# Nanobody design review: Mucilaginibacter thioredoxin

Target, thioredoxin from Mucilaginibacter: MIKIIDKTNFRKKVLNGSGLQIARFCAEWSGPCQMMGPIYQEMFDHYSSRASFYKIDVDEAPFLKNQLGVIELPTLFFYKNGKVIEIVTGMTTREFLIEKIEKALNH

Starting nanobody, numbered sequentially along its chain: QVQLQESGGGLVQAGGSLRLSCAASEHTLIIYAMGWFRQAPGKEREFVAAIFWDDGRAYYADSVKGRFTISRDNAKRTQYLQMSSLKPEDTAVYYCAAEYYDPGDPRQKLDLYWGQGTQVTVSS

The two are predicted to dock like this:
């Protein structure tokens, strides 16, 4: 399942997690987030054995939103070994996300 | 300029049915997905349903699963929302949404466009 992240568990789960950690910032009021949600679920269903997937509600985690400079929704951060290796902003195709995940897995 | 044309809204009694349609007139971009959102007075806009254009795979909000069916006619560039077992809680302005992409854009960014909305009123 896609795990929920806020300021209390971000360091432990995302920064200190082993392997690829993907965190999606979204809000329930965001049309783009709602339209892209099924694609994010599809990526989790396919890649969950090789990467960790998280969701962060910007209305429930305003500190994280501000600290990471999230403006456009959805925004995906790809973390490996505590370091951001890719940021994907806005709505993109399924094929683009697959490309980014595969690249990040081989990083 | 209007690129999405909604129709089919109106007044219906609880338990009744309505069919919404939305035609996409934009031809220079490829439809990636279409969908419906709704907004009741004093509430935020919420997701209702979406359909991916290439394979017809559909997704629904939990509140409408089993009652609403989204479909598309590729040749007419039109999506449909069949609403059944309507409840007063379904009363809202329903907005057509469309995701387009430019196949030449190396970032493969999608753009989301909105219709002007159509009123659905469900009386008890």
């Amino acid at each position: 399942m896609i795990k929920i992240i806020d300021k209390t568990n971000f360091r432990k789960k995302v920064l200190n997690g082993s392997g690829l950690q993907i965190a999606r910032f979204c809000a329930e009021w965001s049309g783009p987030c709602q339209m892209m949600g099924p694609i994010y679920q599809e990526m989790f269903d396919h890649y969950s054995s090789r990467a960790s997937f998280y969701k962060i509600d910007v209305d429930e985690a305003p500190f994280l939103k501000n600290q990471l400079g999230v403006i456009e929704l959805p925004t995906l951060f790809f973390y490996k070994n505590g370091k951001v290796i890719e940021i994907v902003t806005g709505m993109t195709t399924r094929e683009f996300l697959i490309e980014k995940i595969e690249k990040a897995l081989n990083h | 300029q209007v690129q999405l044309q909604e129709s089919g809204g109106g007044l219906v009694q609880a338990g009744g049915s309505l069919r919404l349609s939305c035609a996409a007139s934009e031809h220079t971009l490829i439809i990636y997905a279409m969908g419906w959102f709704r907004q009741a007075p004093g509430k935020e806009r919420e997701f209702v349903a979406a359909i991916f254009w290439d394979d017809g795979r559909a997704y629904y909000a939990d509140s409408v699963k089993g009652r609403f069916t989204i479909s598309r006619d590729n040749a007419k560039r039109t999506q449909y929302l069949q609403m059944s077992s309507l409840k007063p809680e379904d009363t809202a302005v329903y907005y057509c949404a469309a995701e387009y992409y430019d196949p030449g854009d190396p970032r493969q960014k999608l753009d989301l466009y909105w219709g002007q909305g159509t009123q659905v009123t469900v009386s008890s």

Nothing was measured in the lab: the structures and the effect of every change were computed predictions.

## Around target T93 and M35

With Q108H+L110A applied, predicted binding fell sharply. In the starting CDR3, Q108 had hydrogen-bonded to target T93 and rested against F96, while L110 paired its backbone with target M91 and covered M91, T92 and T93. The mutant could not be placed reliably on the target, so contacts offered no explanation. The starting design was kept.

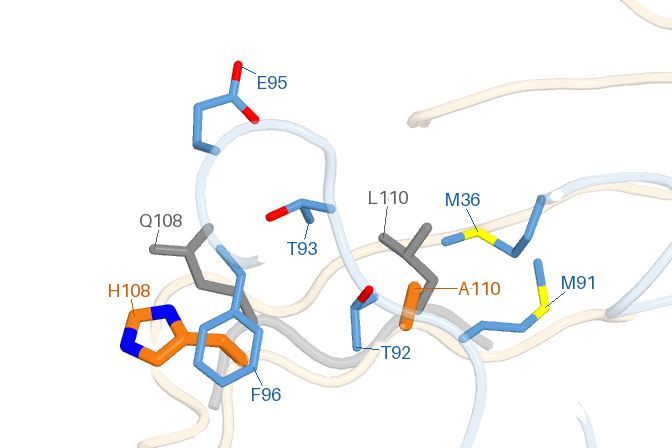
Q108H+L110A near target M91, T93 and F96, with old side chains gray, new ones orange and target residues blue. Only one of the repeated predictions is pictured each time, with dashes for its possible hydrogen bonds; some don't hold up in repeat predictions, and the text doesn't count them.

With Y59W+Q108H, the binder ranked above the starting design in predicted binding. In CDR2, Y59 had touched only target P38, and the larger tryptophan reached M35 too, plausibly burying more nonpolar surface. H108 preserved the glutamine's contacts with target T93 and F96, although framework W114 left target G31. Both changes were carried forward. Since histidine was tolerated here, L110A became the likelier cause of the previous mutant's trouble.

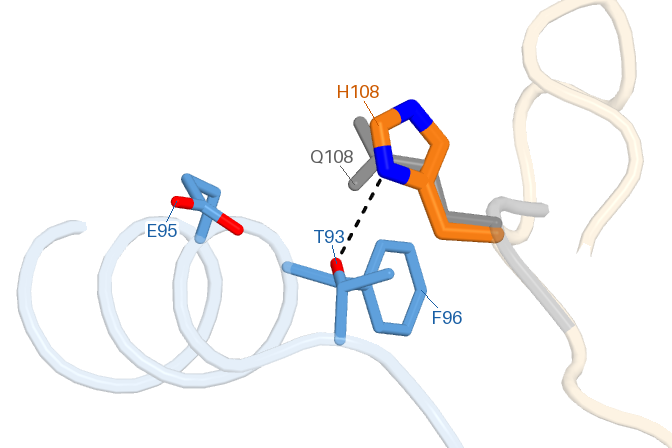
Q108H beside target T93, E95 and F96.

The prediction was that A33M+D111L weakened binding. In CDR1, A33 had only grazed target M35; methionine pressed against it, but binder A50 and W59 lost their contacts with that residue, suggesting crowding. Binder H108 also left target F96. CDR3 position 111 was marginal to target M91 as either aspartate or leucine. Neither change was kept.

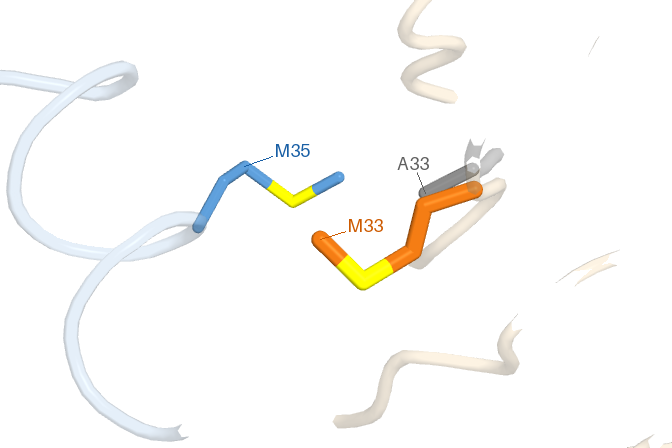
A33M beside target M35.

The computed verdict on L110S+D111L was poorer binding. Serine retained the backbone hydrogen bond with target M91 but gave up the leucine's packing on T92 and T93, and L111 made no lasting contact. Binder H108 lost its backbone bond with target T93, and binder E99 left target M35. The loop seemed less well seated, and the mutant was dropped.

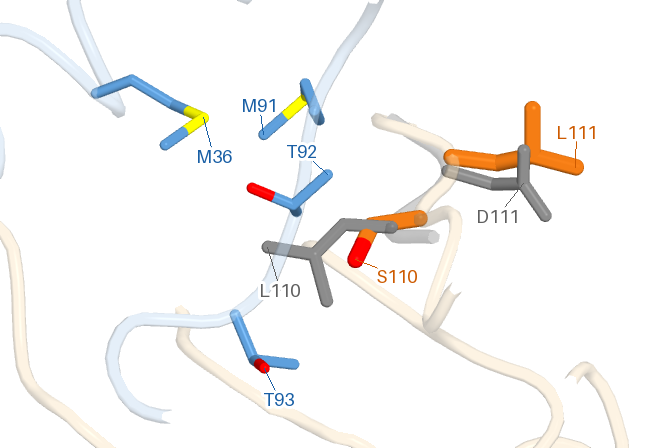
L110S+D111L near target M91, T92 and T93.

## Around target T89, I39 and R94

With F52Q+K109R applied, modelled binding was greatly reduced. The CDR2 ring of F52 had lain on target P38 and I39, a nonpolar surface that the polar glutamine hardly engaged. In CDR3, arginine maintained the salt bridge to target E72 but lost the lysine's hydrogen bonds to T89. Binder W59 and H108 also lost packing. Either change could have been costly, and both were discarded.

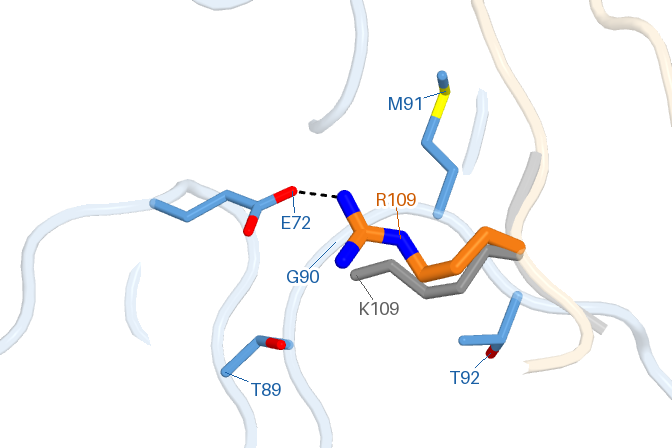
K109R near target E72, T89 and G90.

With Y32H+A33S, the binder was predicted to rank below the best design so far. In CDR1, Y32 had packed against target I39 and T93 and hydrogen-bonded to the backbone of R94; histidine held only T93. S33, like alanine, just brushed target M35. Binder Y101 gained contact with target T93, but binder D54 came near target E95, a possible source of repulsion. The pair was not kept.

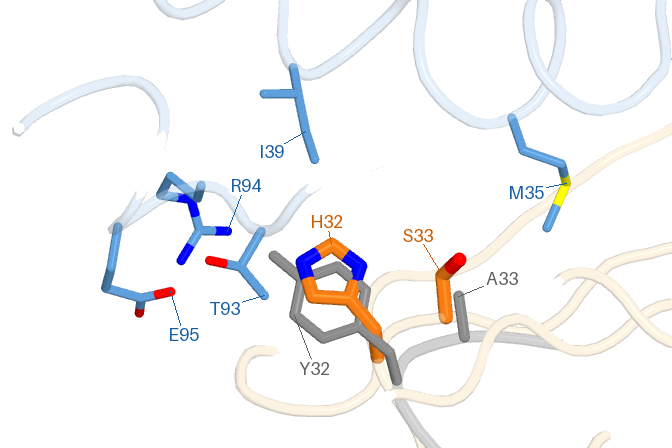
Y32H+A33S near target M35, I39, T93 and R94.

Y32Q+L110I was expected to leave binding about unchanged. Glutamine traded the tyrosine's packing for hydrogen bonding to the backbone of target T92 as well as R94, and binder Y101 again met target T93. Isoleucine reproduced the leucine's contacts with target M91, T92 and T93. An aromatic ring at binder position 32 thus looked dispensable, but the best design so far stayed as it was.

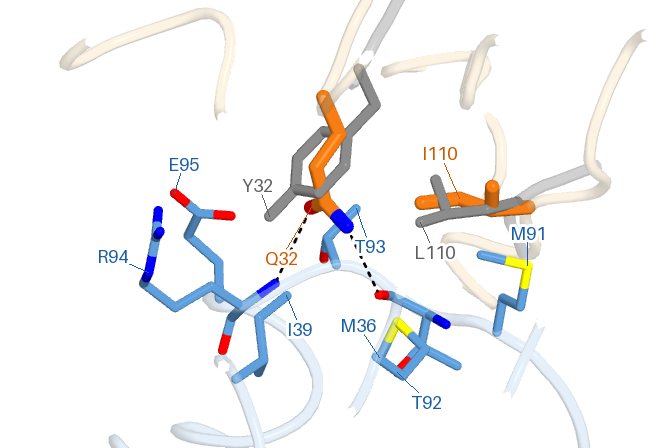
Y32Q+L110I near target M91, T92, T93 and R94.

For R57I+W59Y, the bottom line was far poorer predicted binding. CDR2's R57 had formed a salt bridge with target E42, despite lying near the like-charged R94, and W59 had covered target M35 and P38. No dependable pose emerged. Tyrosine at 59 had supported a pose in the starting design, so removal of the arginine was the stronger suspect, though it was not tested alone. Both changes were dropped.

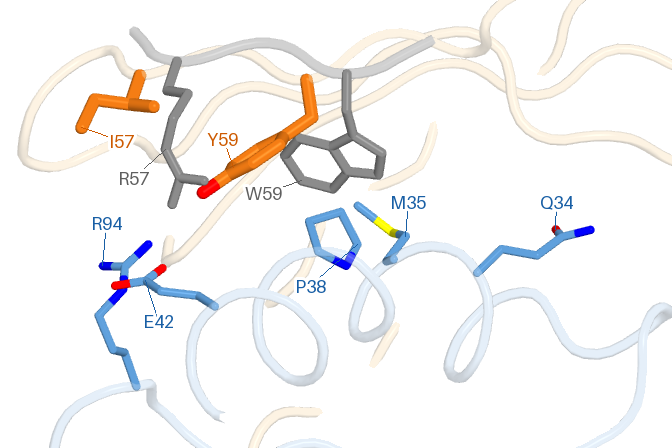
R57I+W59Y near target M35, P38, E42 and R94.

## The methionine patch and its rim

With Y32I+E99M applied, predicted binding was enhanced. In CDR3, E99 had placed a carboxylate against target M35 and M91. Methionine held both and added M36, and a flexible, uncharged side chain plausibly suited this greasy patch better. I32 made no stable contact, while binder Y101 took up packing on target T93. The gain could not be assigned to one change, and both were carried forward.

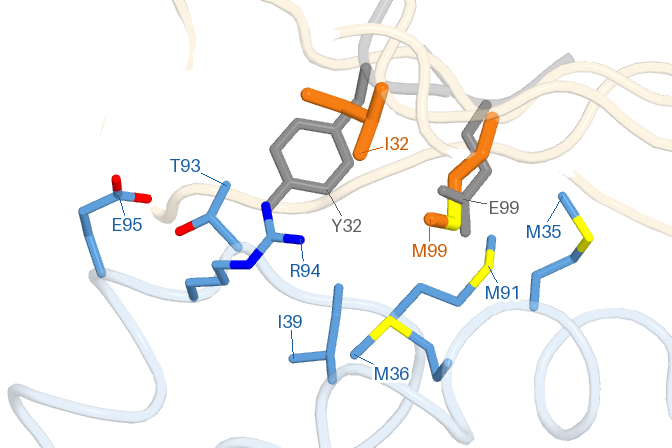
Y32I+E99M near target M35, M36, I39 and M91.

With W59G+H108N, the binder ranked far below the best design so far in the predictions. W59 had covered target M35 and P38 and, by now, hydrogen-bonded to the backbone of Q34; glycine scarcely reached P38. Asparagine lost the histidine's hold on target T93 and F96. Binder A50, M99 and Y101 lost packing too, and a new salt bridge from binder D55 to target R94 evidently did not compensate. The mutant was set aside.

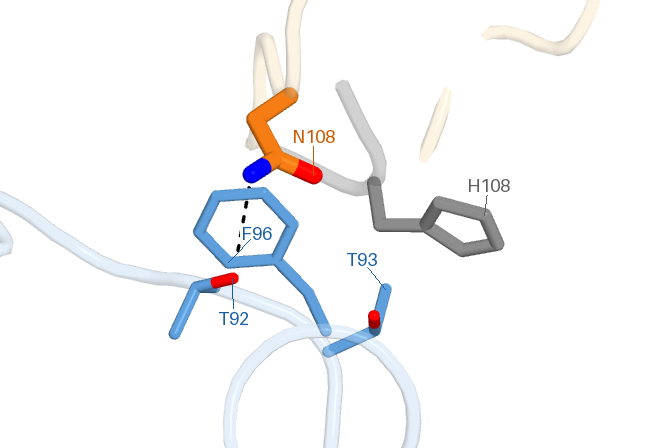
H108N beside target T92, T93 and F96.

The model suggested that R107N+L110I weakened binding greatly. CDR3's R107 had only skimmed target F96, whereas L110 had been anchored at target M91. The pose shifted, neither new residue held a contact, and binder K109 lost its bond to the backbone of target T89. Isoleucine had fitted earlier, so R107N or the changed background may have mattered. Neither change was retained.

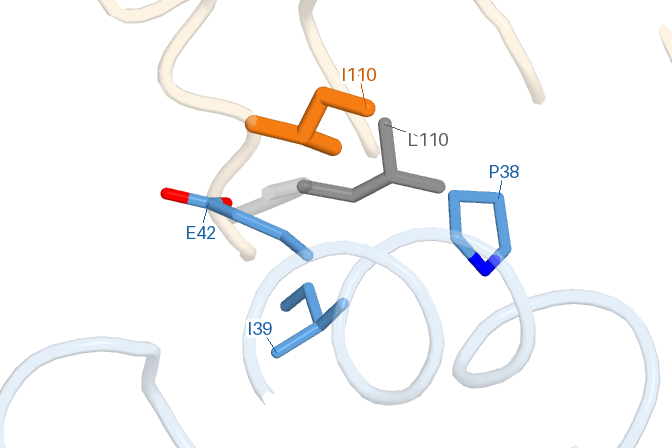
L110I with target P38, I39 and E42, the old binder laid onto the new pose.

The predicted result of F52E+L112F was much poorer binding. Glutamate gave up the ring's packing on target P38 and I39, gaining a salt bridge with R94 but sitting near the negative E42. In CDR3, F112 touched the same target residues as leucine: G31, P32, M35 and M91. Binder W59 lost its bond to target Q34. Together with F52Q, this hinted that binder position 52 needed a nonpolar group. The mutant was discarded.

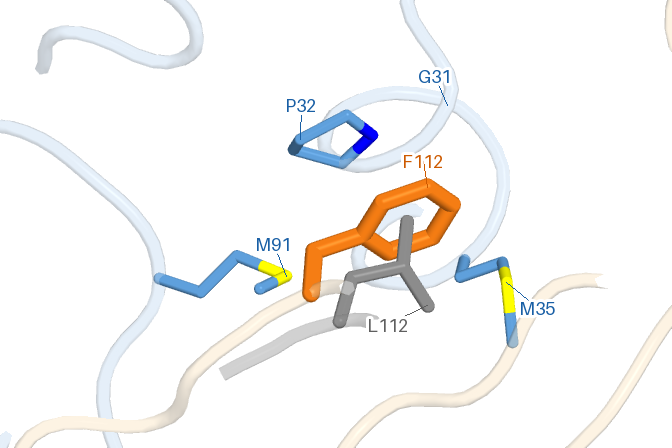
L112F against target G31, P32, M35 and M91.

## Binder position 110 and target M91

With R57H+L110Q applied, computed binding dropped steeply. Histidine lay against target R94 but lacked the arginine's salt bridge to E42. Glutamine lost the leucine's backbone bond with target M91 and only brushed that region. Binder W59, M99 and K109 also lost contacts, so the disturbance extended across both CDR2 and CDR3. The pair was dropped.

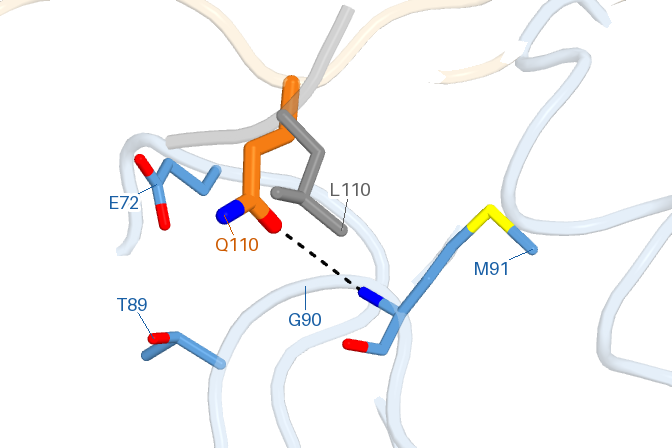
L110Q near target E72, T89 and M91, the old binder laid onto the new pose.

With L110F+L112I, the predictions placed the binder far below the best design so far. It adopted a different pose, with F110 on target P38 instead of M91, T92 and T93. I112 touched target M36 and M91, having lost the leucine's contacts with G31, P32 and M35. The bulky ring or the branched isoleucine may have been incompatible with the earlier fit. Neither was kept.

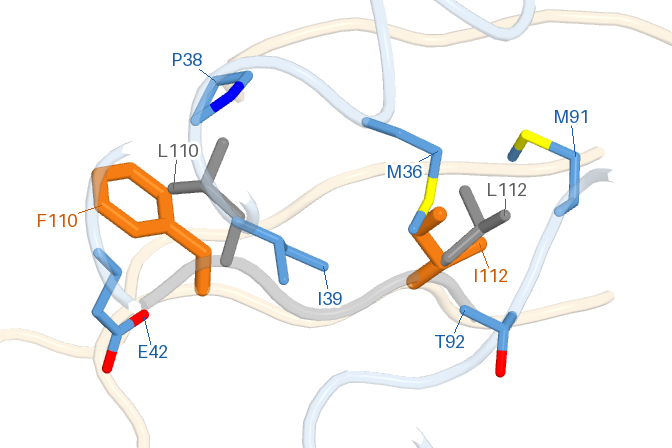
L110F+L112I near target M36, P38 and M91, the old binder laid onto the new pose.

The prediction was that L110A+D111R strengthened binding. Alanine retained the backbone bond and packing with target M91 while releasing T92 and T93. R111 remained as peripheral as the aspartate. Binder R107 now hydrogen-bonded through its backbone to target T92 and packed on F96, and binder I32 reached target T93, although framework F37 left target Q34.

The smaller residue may have let the loop settle differently, or the charge reversal may have helped. L110A had also been in the very first mutant, so its effect apparently depended on its surroundings. Both changes were carried forward.

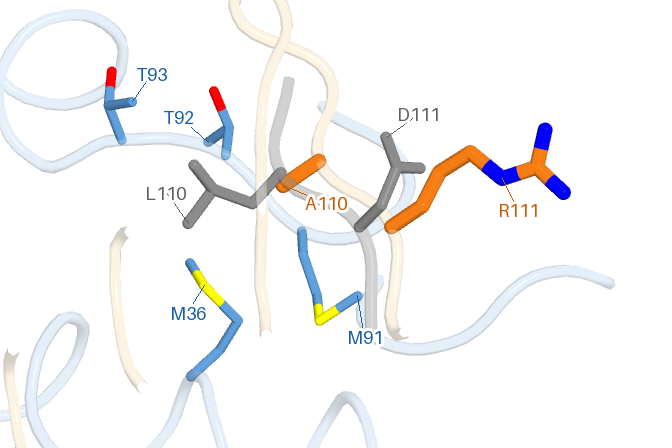
L110A+D111R near target M91, T92 and T93.

## Near target E72, T89 and F96

On Y101F+K109R, the computed verdict was poorer binding. Phenylalanine still lay on target T93. Arginine again bridged to target E72, but hydrogen-bonded to the backbone of T89 rather than its side chain. The recently gained contacts of binder I32 and R107 disappeared, suggesting that these conservative changes disturbed the seating of the loops. The mutant was not kept.

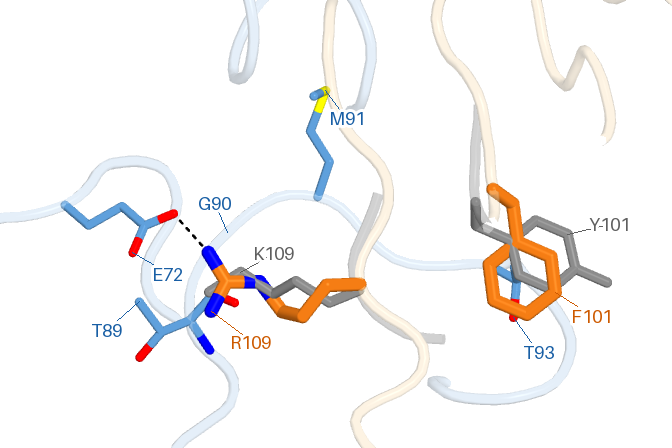
Y101F+K109R near target E72, T89 and T93.

With M99Y+L112T applied, predicted binding was severely reduced. Binder M99 and L112 had shared target M35 and M91, with M99 also reaching M36 and L112 reaching G31 and P32. The mutant had no trustworthy pose, so a poor fit of the rigid tyrosine or the small, polar threonine was only conjecture. Both were discarded.

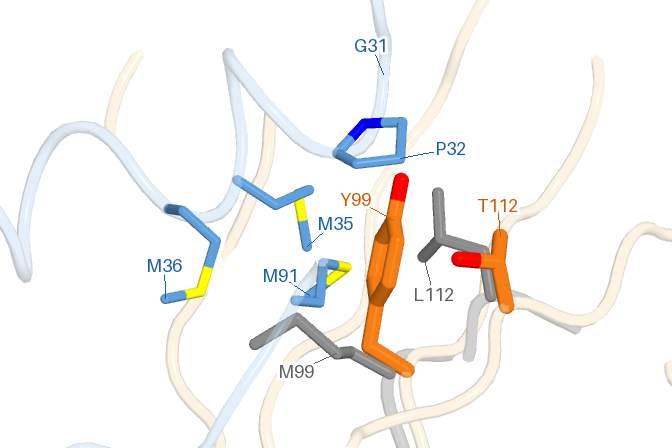
M99Y+L112T near target G31, P32, M35, M36 and M91.

With D54Q+R107Y, the binder was expected to rank below the best design so far. CDR2's D54 had formed a salt bridge with target R94, whereas the neutral glutamine held no contact. Tyrosine preserved the arginine's backbone bond to target T92 and its packing on F96. The missing charge pair was the more visible explanation, and neither change was retained.

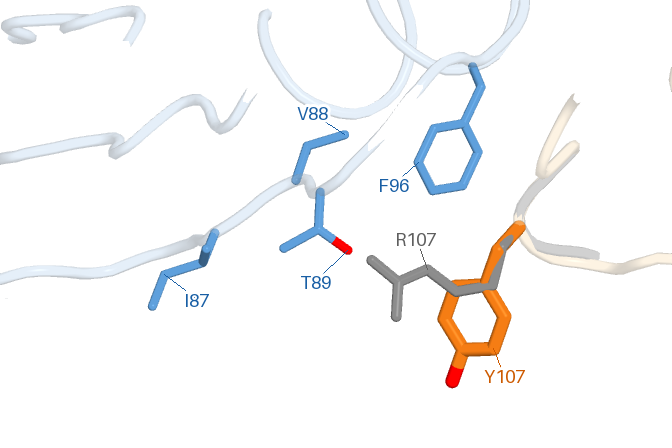
R107Y near target I87, V88, T89 and F96.

## The resulting interface

The best design overall carried Y32I+Y59W+E99M+Q108H+L110A+D111R. Its predicted binding ranked far above that of the starting design, and its interface was modelled with confidence.

Final sequence: QVQLQESGGGLVQAGGSLRLSCAASEHTLIIIAMGWFRQAPGKEREFVAAIFWDDGRAWYADSVKGRFTISRDNAKRTQYLQMSSLKPEDTAVYYCAAMYYDPGDPRHKARLYWGQGTQVTVSS

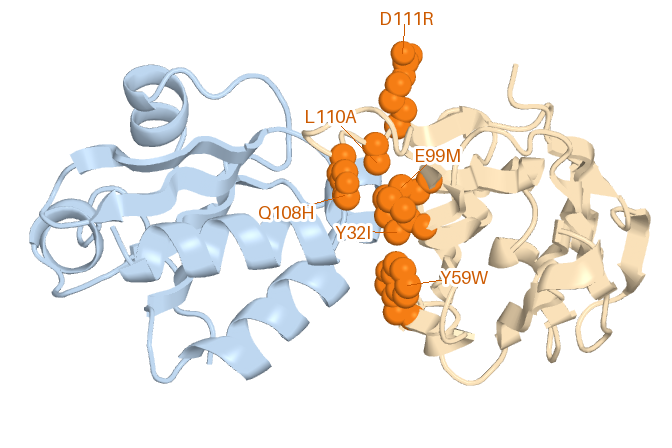
The whole final complex, with the target pale blue, the binder pale orange and side chains that differ from the start as orange spheres.

## What this target wants from a binder

Because the changes came in pairs, these preferences were inferences. The predictions favored nonpolar cover over target M35, M36 and M91 and the neighboring P38 and I39. On the binder, that meant flexible methionine at 99, leucine at 112, tryptophan at 59 and phenylalanine at 52, supported by framework F37 and F47, with alanine left at 33.

Along target M91 to T93, they favored backbone hydrogen bonds from CDR3. Binder position 110 did best when it kept its backbone paired with target M91, which leucine, isoleucine and alanine each managed in a suitable background. Binder H108 and R107 engaged target T92 and F96, while binder H108, Y101 and I32 surrounded target T93.

At the rim, they favored complementary charges: binder K109 with target E72, also bonding to T89, binder R57 with target E42, and binder D54 with target R94.

The predictions argued against removing those charges, replacing lysine at binder 109 with arginine, putting polar residues at 52 or 110, putting an aromatic ring at 99 or 110, and stripping the side chain from 59. Above all, they favored leaving CDR3 seated along target M91, since every mutant that lost that backbone pairing was predicted to bind far worse.